Client: The target is the host attachment protein from Marinilabiliales, and the binder is a 90-residue minibinder.

Target sequence: MKISKKKLGVWMDHTIAHIIEINKNTITSKTIESLSLQGENQNFGKDESLKHNTEKGELSEFFKRLREVIKDYSEVILFGPTNAKIELHNLLKEDSHFNNIKIDTETADNLTENQMHAFVKEHFENNINCI

Starting binder: SPSSFLSKMIRDIREGARERGIELTPEELRELAREFLREVMKSPMRYAFYAYAYGDPNDPREREQRELFLRYLREYLEYARRVLRRLRRQ

Structure prediction before any mutation:
């Protein structure tokens, strides 16, 4: 039986996600950015950057990339300042492949990277409640 | 580590209490710290606590959050008598 008890925190809004993985005594993190954020300076003035439906397609692709990350974890906390985490959570609830993943959401203001790491660590490790 | 921030917070509580003319035993300091943390973790102040306990002292935003936490701690000490009466009766 190879069920991973991997735990993931995702701080996100509609344009960027900080992916925070806890492995024993280590925290690793990376970012995933929506295509609109990545192309902001490169696509200025192009007709493609002005397409009517580009923004909706970019958000959908952003969420697809986040789904691909989340599927490999057993417990996930989504947090952040906007309703993006709720929108993503609702999409995951509709997909039965995610039924065995515990997914929670929490509202959080803008945080530094260290505050994000501390939040995820304390959420899963519960160190303060054990004092 | 958990013991690292607890020791730091006990020092800050002792200093704040001394400034207010309140004398606390080591046991009272530990219990007050635990009670205070319990309240912090139920509120938005927990993010300022994360900066205080785990933050980078060189990050200006985390310094600001640390000062916010310390201000909250000092305000909590204004009501310390009520908490101490509860602890001493137990």
């Amino acid at each position: 039986m190879k069920i991973s008890k991997k735990k993931l925190g995702v701080w996100m809004d509609h344009t960027i996600a900080h992916i925070i993985e806890i492995n024993k005594n280590t925290i690793t993190s990376k970012t995933i950015e929506s295509l609109s954020l990545q192309g902001e300076n490169q696509n200025f003035g192009k007709d493609e950057s002005l397409k009517h439906n580009t923004e909706k397609g970019e958000l959908s692709e952003f969420f697809k990339r986040l789904r691909e990350v989340i599927k490999d974890y057993s417990e996930v906390i989504l947090f952040g300042p906007t309703n993006a985490k709720i929108e993503l959570h609702n999409l995951l609830k509709e997909d039965s492949h995610f039924n065995n993943i515990k997914i929670d959401t929490e509202t959080a203001d803008n945080l530094t990277e260290n505050q994000m790491h501390a939040f995820v660590k304390e959420h899963f490790e519960n160190n303060i409640n054990c004092i | 580590s958990p013991s690292s921030f607890l020791s730091k917070m006990i020092r800050d509580i002792r200093e704040g209490a001394r400034e207010r003319g309140i004398e606390l035993t080591p046991e009272e300091l530990r219990e007050l710290a635990r009670e205070f943390l319990r309240e912090v973790m139920k509120s938005p102040m927990r993010y300022a606590f994360y900066a205080y306990a785990y933050g980078d002292p060189n990050d200006p935003r985390e310094r600001e959050q640390r000062e916010l936490f310390l201000r909250y701690l000092r305000e909590y000490l204004e009501y310390a008598r009520r908490v101490l009466r509860r602890l001493r009766r137990q």

Consultant: All the structures and outcomes here are computed predictions, untested by experiment.

Client: What happens with the binder edits R34K/E62D?

Consultant: The mutant ranks better and becomes the running best. In helix 2, R34 packed against the target's I131 and hydrogen-bonded to its backbone, whereas K34 only grazes it. In helix 4, the shorter D62 keeps the hydrogen bonds to the target's T112 and N114. The binder's Y50 and Q65 also gain contact with the target's Q115. A shorter acid may draw this region closer, but the two edits aren't separated here.

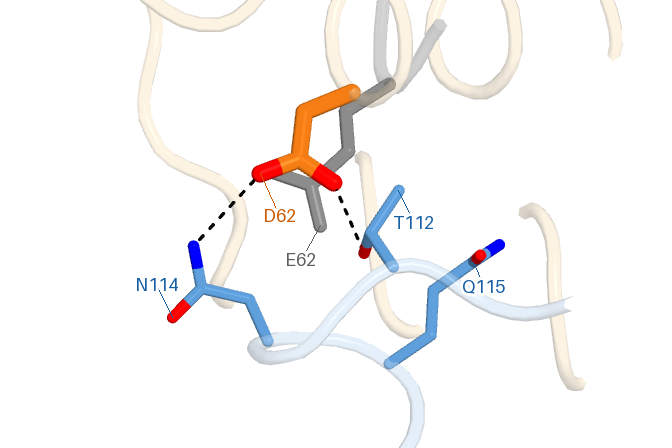
E62D beside the target's T112, N114 and Q115, with the old side chain gray, the new one orange and target residues blue. Only one of the repeated predictions is pictured each time, with dashes for its possible hydrogen bonds; the description keeps to bonds found in a majority of the models.

Client: How about R46Y/Q65W?

Consultant: It ranks far worse, with no reliable binding pose predicted. R46 in helix 3 formed a salt bridge with the target's E106, and Q65 in helix 4 hydrogen-bonded to the target's Q115. Tyrosine lacks the charge and tryptophan is much bulkier than glutamine, so either could be responsible.

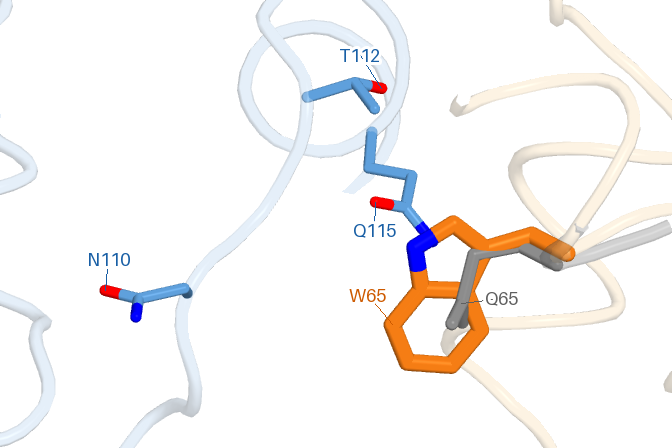
Q65W with the target's N110, T112 and Q115.

Client: And Y54H/Q65T?

Consultant: This also ranks far worse, and its placement on the target is uncertain. Y54 in helix 3 lay against the target's A118, which may suit a smaller, more polar histidine poorly. Threonine may be too short to reach the target's Q115 as Q65 did. Neither effect is isolated.

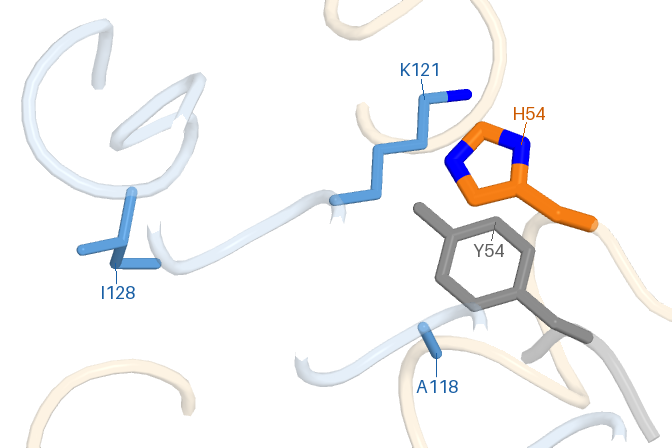
Y54H with the target's A118, K121 and I128.

Client: What does K8R/Y47W do?

Consultant: It ranks better, so both edits carry forward. Position 8 in helix 1 has no lasting target contact with either side chain. In helix 3, W47 gives up the tyrosine's hydrogen bond to the target's E106, but keeps the packing on A108, L111 and F119 and the backbone hydrogen bond to Q115. The larger ring plausibly covers this hydrophobic patch more fully, though K8R may contribute.

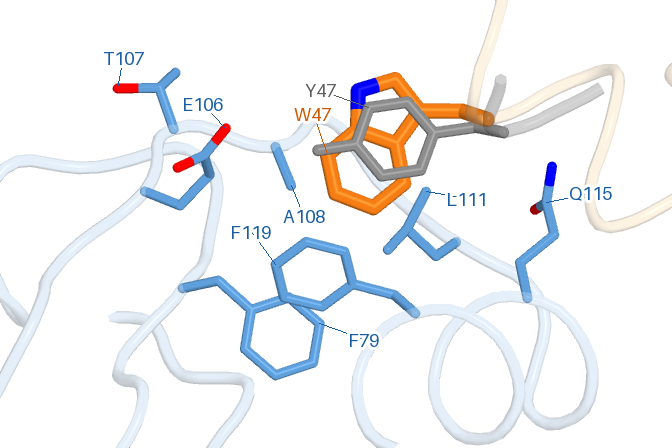
Y47W among the target's F79, E106, T107, A108, L111, Q115 and F119.

Client: How does Y50R/R61H fare?

Consultant: Far worse than the running best, with no dependable pose. Y50 in helix 3 lay across the target's helical residues Q115, A118, F119 and E122, while R61 in helix 4 rested on the target's T112. Arginine probably replaces that broad ring poorly, and histidine has less reach than R61, but their effects can't be told apart.

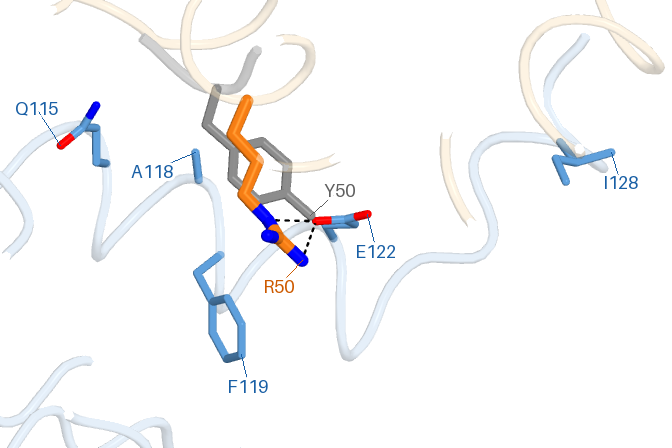
Y50R with the target's Q115, A118, F119, E122 and I128.

Client: What about D62N alone?

Consultant: That ranks far worse, and the binder no longer has a clear predicted position. D62 hydrogen-bonded to the target's T112 and N114. Asparagine is nearly the same size, but it is neutral and swaps an accepting oxygen for a donor group. Since glutamate also made these bonds, the site seems to want a carboxylate.

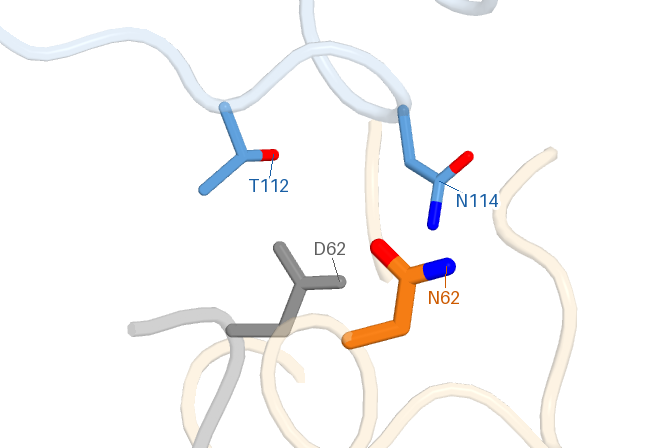
D62N with the target's T112 and N114.

Client: And P2L/L37Y?

Consultant: The mutant ranks far worse. In helix 1, position 2 moves from the target's N127 to C130. In helix 2, L37 only brushed the target's I128 and I131, whereas Y37 packs on both and on N127, and hydrogen-bonds to E122. Other contacts form too, but the binder's M41 and F49 lose I128, and its F5 loses I131. The new contacts apparently come at the cost of the existing hydrophobic fit, though either edit could cause the shift.

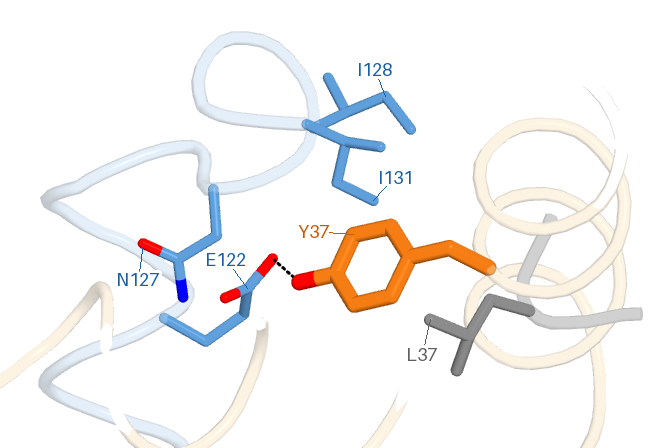
L37Y with the target's E122, N127, I128 and I131.

Client: Where does Y50M land?

Consultant: It ranks far worse, without a trustworthy pose. This single edit shows that position 50 matters in its own right. Methionine is hydrophobic, but its thin, flexible chain probably can't cover the target's Q115, A118, F119 and E122 as the flat ring does.

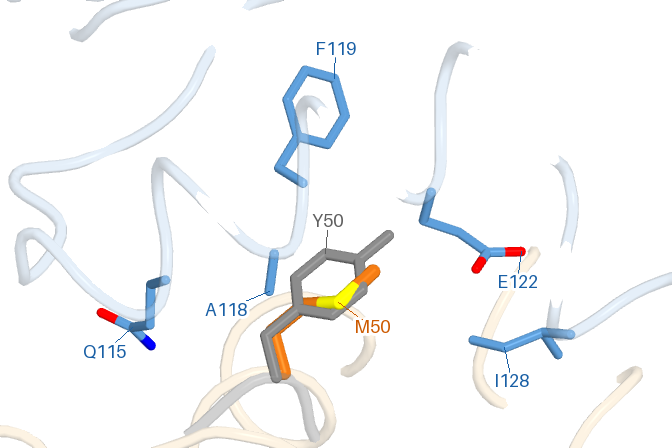
Y50M with the target's Q115, A118, F119, E122 and I128.

Client: And Y50I?

Consultant: Again the ranking is far worse and the pose unresolved. Isoleucine is short and branched, so it likely spans even less of that target helix. Every replacement so far lacks both the ring and the hydroxyl, so I favor tyrosine without knowing how much each feature contributes.

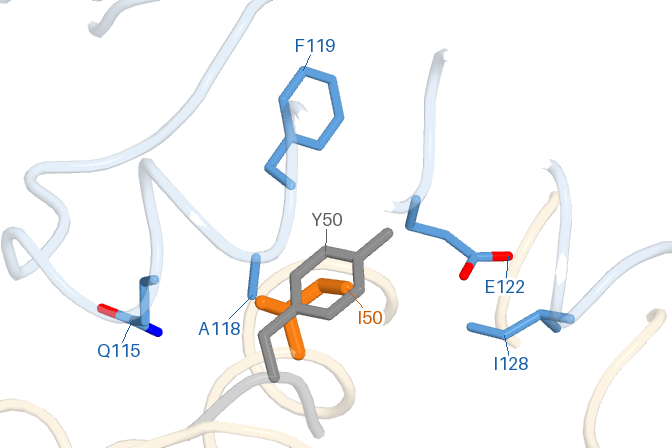
Y50I with the target's Q115, A118, F119, E122 and I128.

Client: What comes of W47F/F49Y?

Consultant: A far worse ranking. F47 keeps the tryptophan's target partners, and Y49, also in helix 3, still packs on the target's I128, though the binder's F5 loses I131. These small changes don't explain the size of the drop. A smaller ring at 47 or a hydroxyl near the nonpolar I128 might be costly.

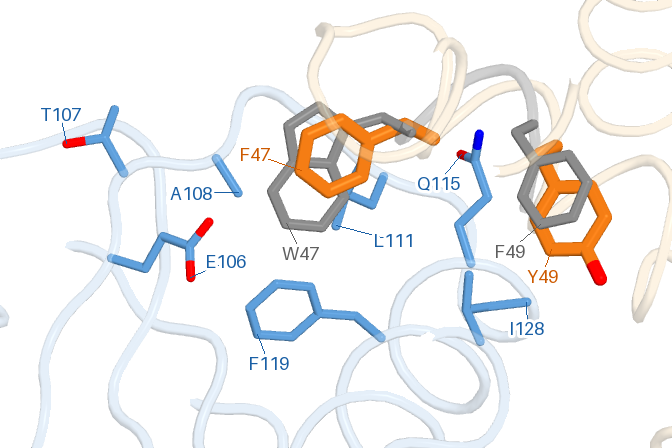
W47F/F49Y with the target's E106, T107, A108, L111, Q115, F119 and I128.

Client: How about F5W/Y54I?

Consultant: This one ranks far worse, and no convincing pose emerges. F5 in helix 1 sat against the target's I128 and I131, where tryptophan may be too bulky. Y54I also removes the ring lying on the target's A118. Either could account for the result.

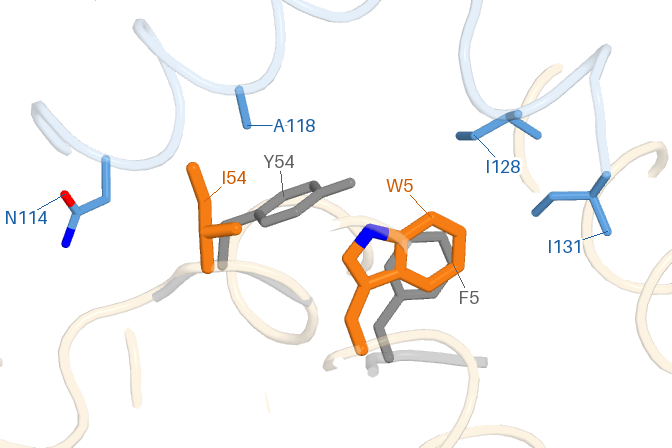
F5W/Y54I with the target's N114, A118, I128 and I131.

Client: What does L6N do?

Consultant: It ranks far worse. L6 in helix 1 hardly reached the target's I131, while N6 packs against it, as does the binder's L37. Those gains don't explain the drop. Asparagine is polar and less comfortable in a helix than leucine, so it may disturb the binder's own packing.

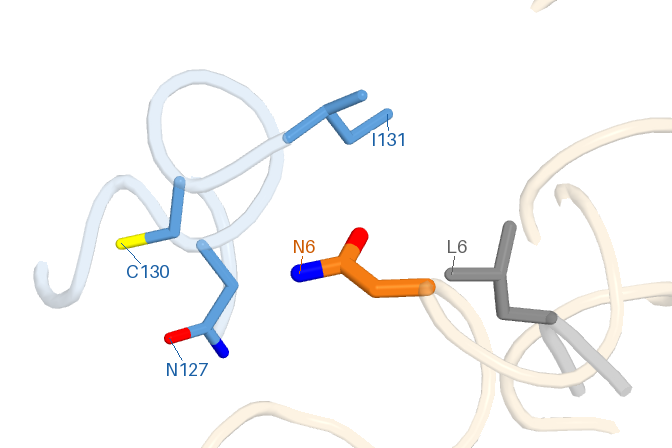
L6N with the target's N127, C130 and I131.

Client: And W47Y/A51G?

Consultant: The pair ranks far worse and leaves the pose in doubt. W47 covered the target's A108, L111 and F119, and A51 packed on its Q115. Tyrosine served at 47 in earlier designs, which casts suspicion on glycine: it removes a methyl group and can loosen helix 3. That remains an inference, since both changed together.

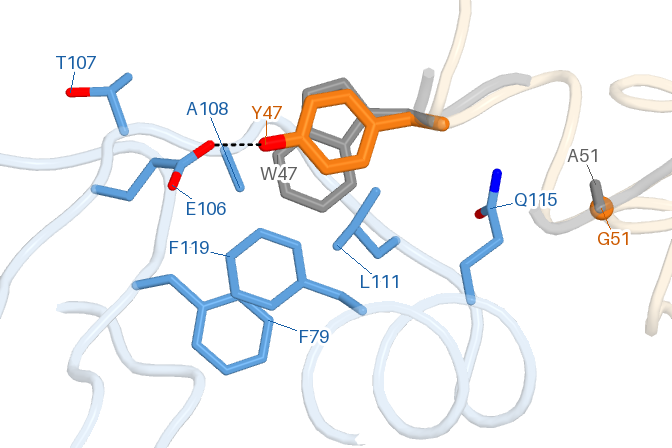
W47Y/A51G with the target's F79, E106, T107, A108, L111, Q115 and F119.

Client: What is the outcome for A48V/D56G?

Consultant: Far worse than the running best. Position 48 in helix 3 only skims the target's Q115 with either residue, and the loop edit D56G removes a faint touch on the target's N114. The binder's L6 gains contact with I131, but its Q65 loses the hydrogen bond to Q115. A branched side chain or a looser loop might shift helix 4, though the cause is unclear.

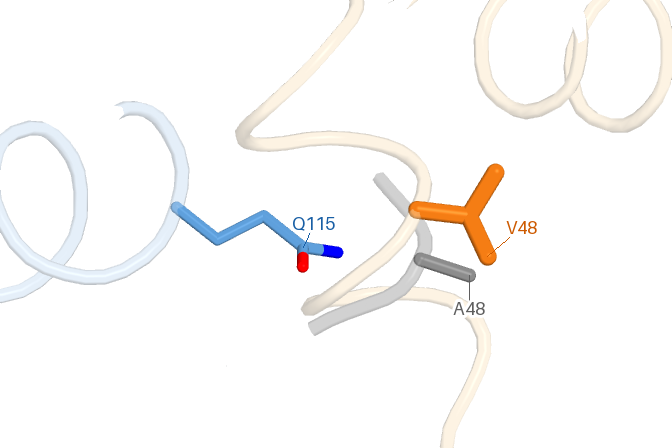
A48V beside the target's Q115.

Client: What about Y54F?

Consultant: It ranks far better and becomes the running best. F54 keeps the packing on the target's A118 and adds I128. The only chemical change is the loss of the hydroxyl, which likely lets the ring settle between these nonpolar residues. That reading also fits the earlier mutants with polar histidine or ringless isoleucine here, although both carried another edit.

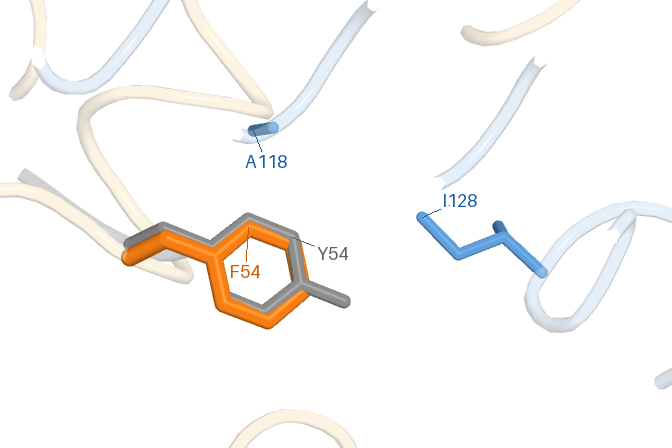
Y54F with the target's A118 and I128.

Client: And K34R?

Consultant: It ranks about the same, so K34 stays. Arginine packs on the target's I131 where lysine only grazes it, to no clear benefit. This suggests that E62D drove the first mutant's gain, though the surrounding design has changed since.

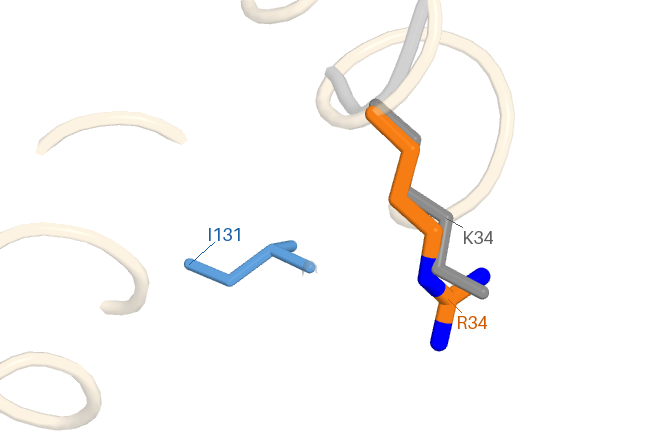
K34R beside the target's I131.

Client: Which design is best overall?

Consultant: The one carrying K8R/R34K/Y47W/Y54F/E62D. It ranks far better than the start, and its interface is predicted with confidence.

Final binder: SPSSFLSRMIRDIREGARERGIELTPEELRELAKEFLREVMKSPMRWAFYAYAFGDPNDPRDREQRELFLRYLREYLEYARRVLRRLRRQ

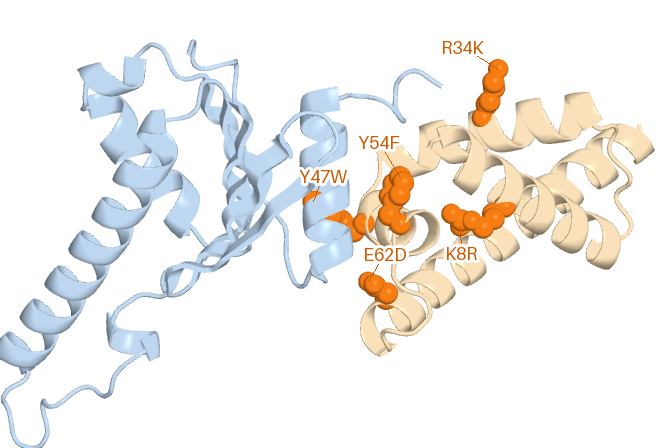
The final complex, with the target pale blue, the binder pale orange and the side chains that differ from the start as orange spheres.

Client: So what does this target want from a binder?

Consultant: The predictions favor an aromatic face on the binder's helix 3. W47 covers the target's A108, L111 and F119, Y50 lies along its helix from Q115 to E122, and F54 bridges A118 and I128, with the small A51 against Q115. The binder's F5, L37, M41 and F49 supply nonpolar packing around the target's I128, with F5 also reaching I131.

On the polar side, they favor an acid at binder position 62, probably aspartate, facing the target's T112 and N114. The binder's R46 pairs with E106, R61 rests on T112 and Q65 hydrogen-bonds to Q115, though none of these three is changed on its own. Position 34 accepts lysine or arginine.

They argue against replacing Y50 with a nonaromatic residue, neutralizing D62, keeping the hydroxyl at 54 or putting asparagine at 6. More tentatively, they disfavor glycine at 51 and extra bulk at 5 or 37, where the existing fit around the target's I128 and I131 seems worth more than added contacts.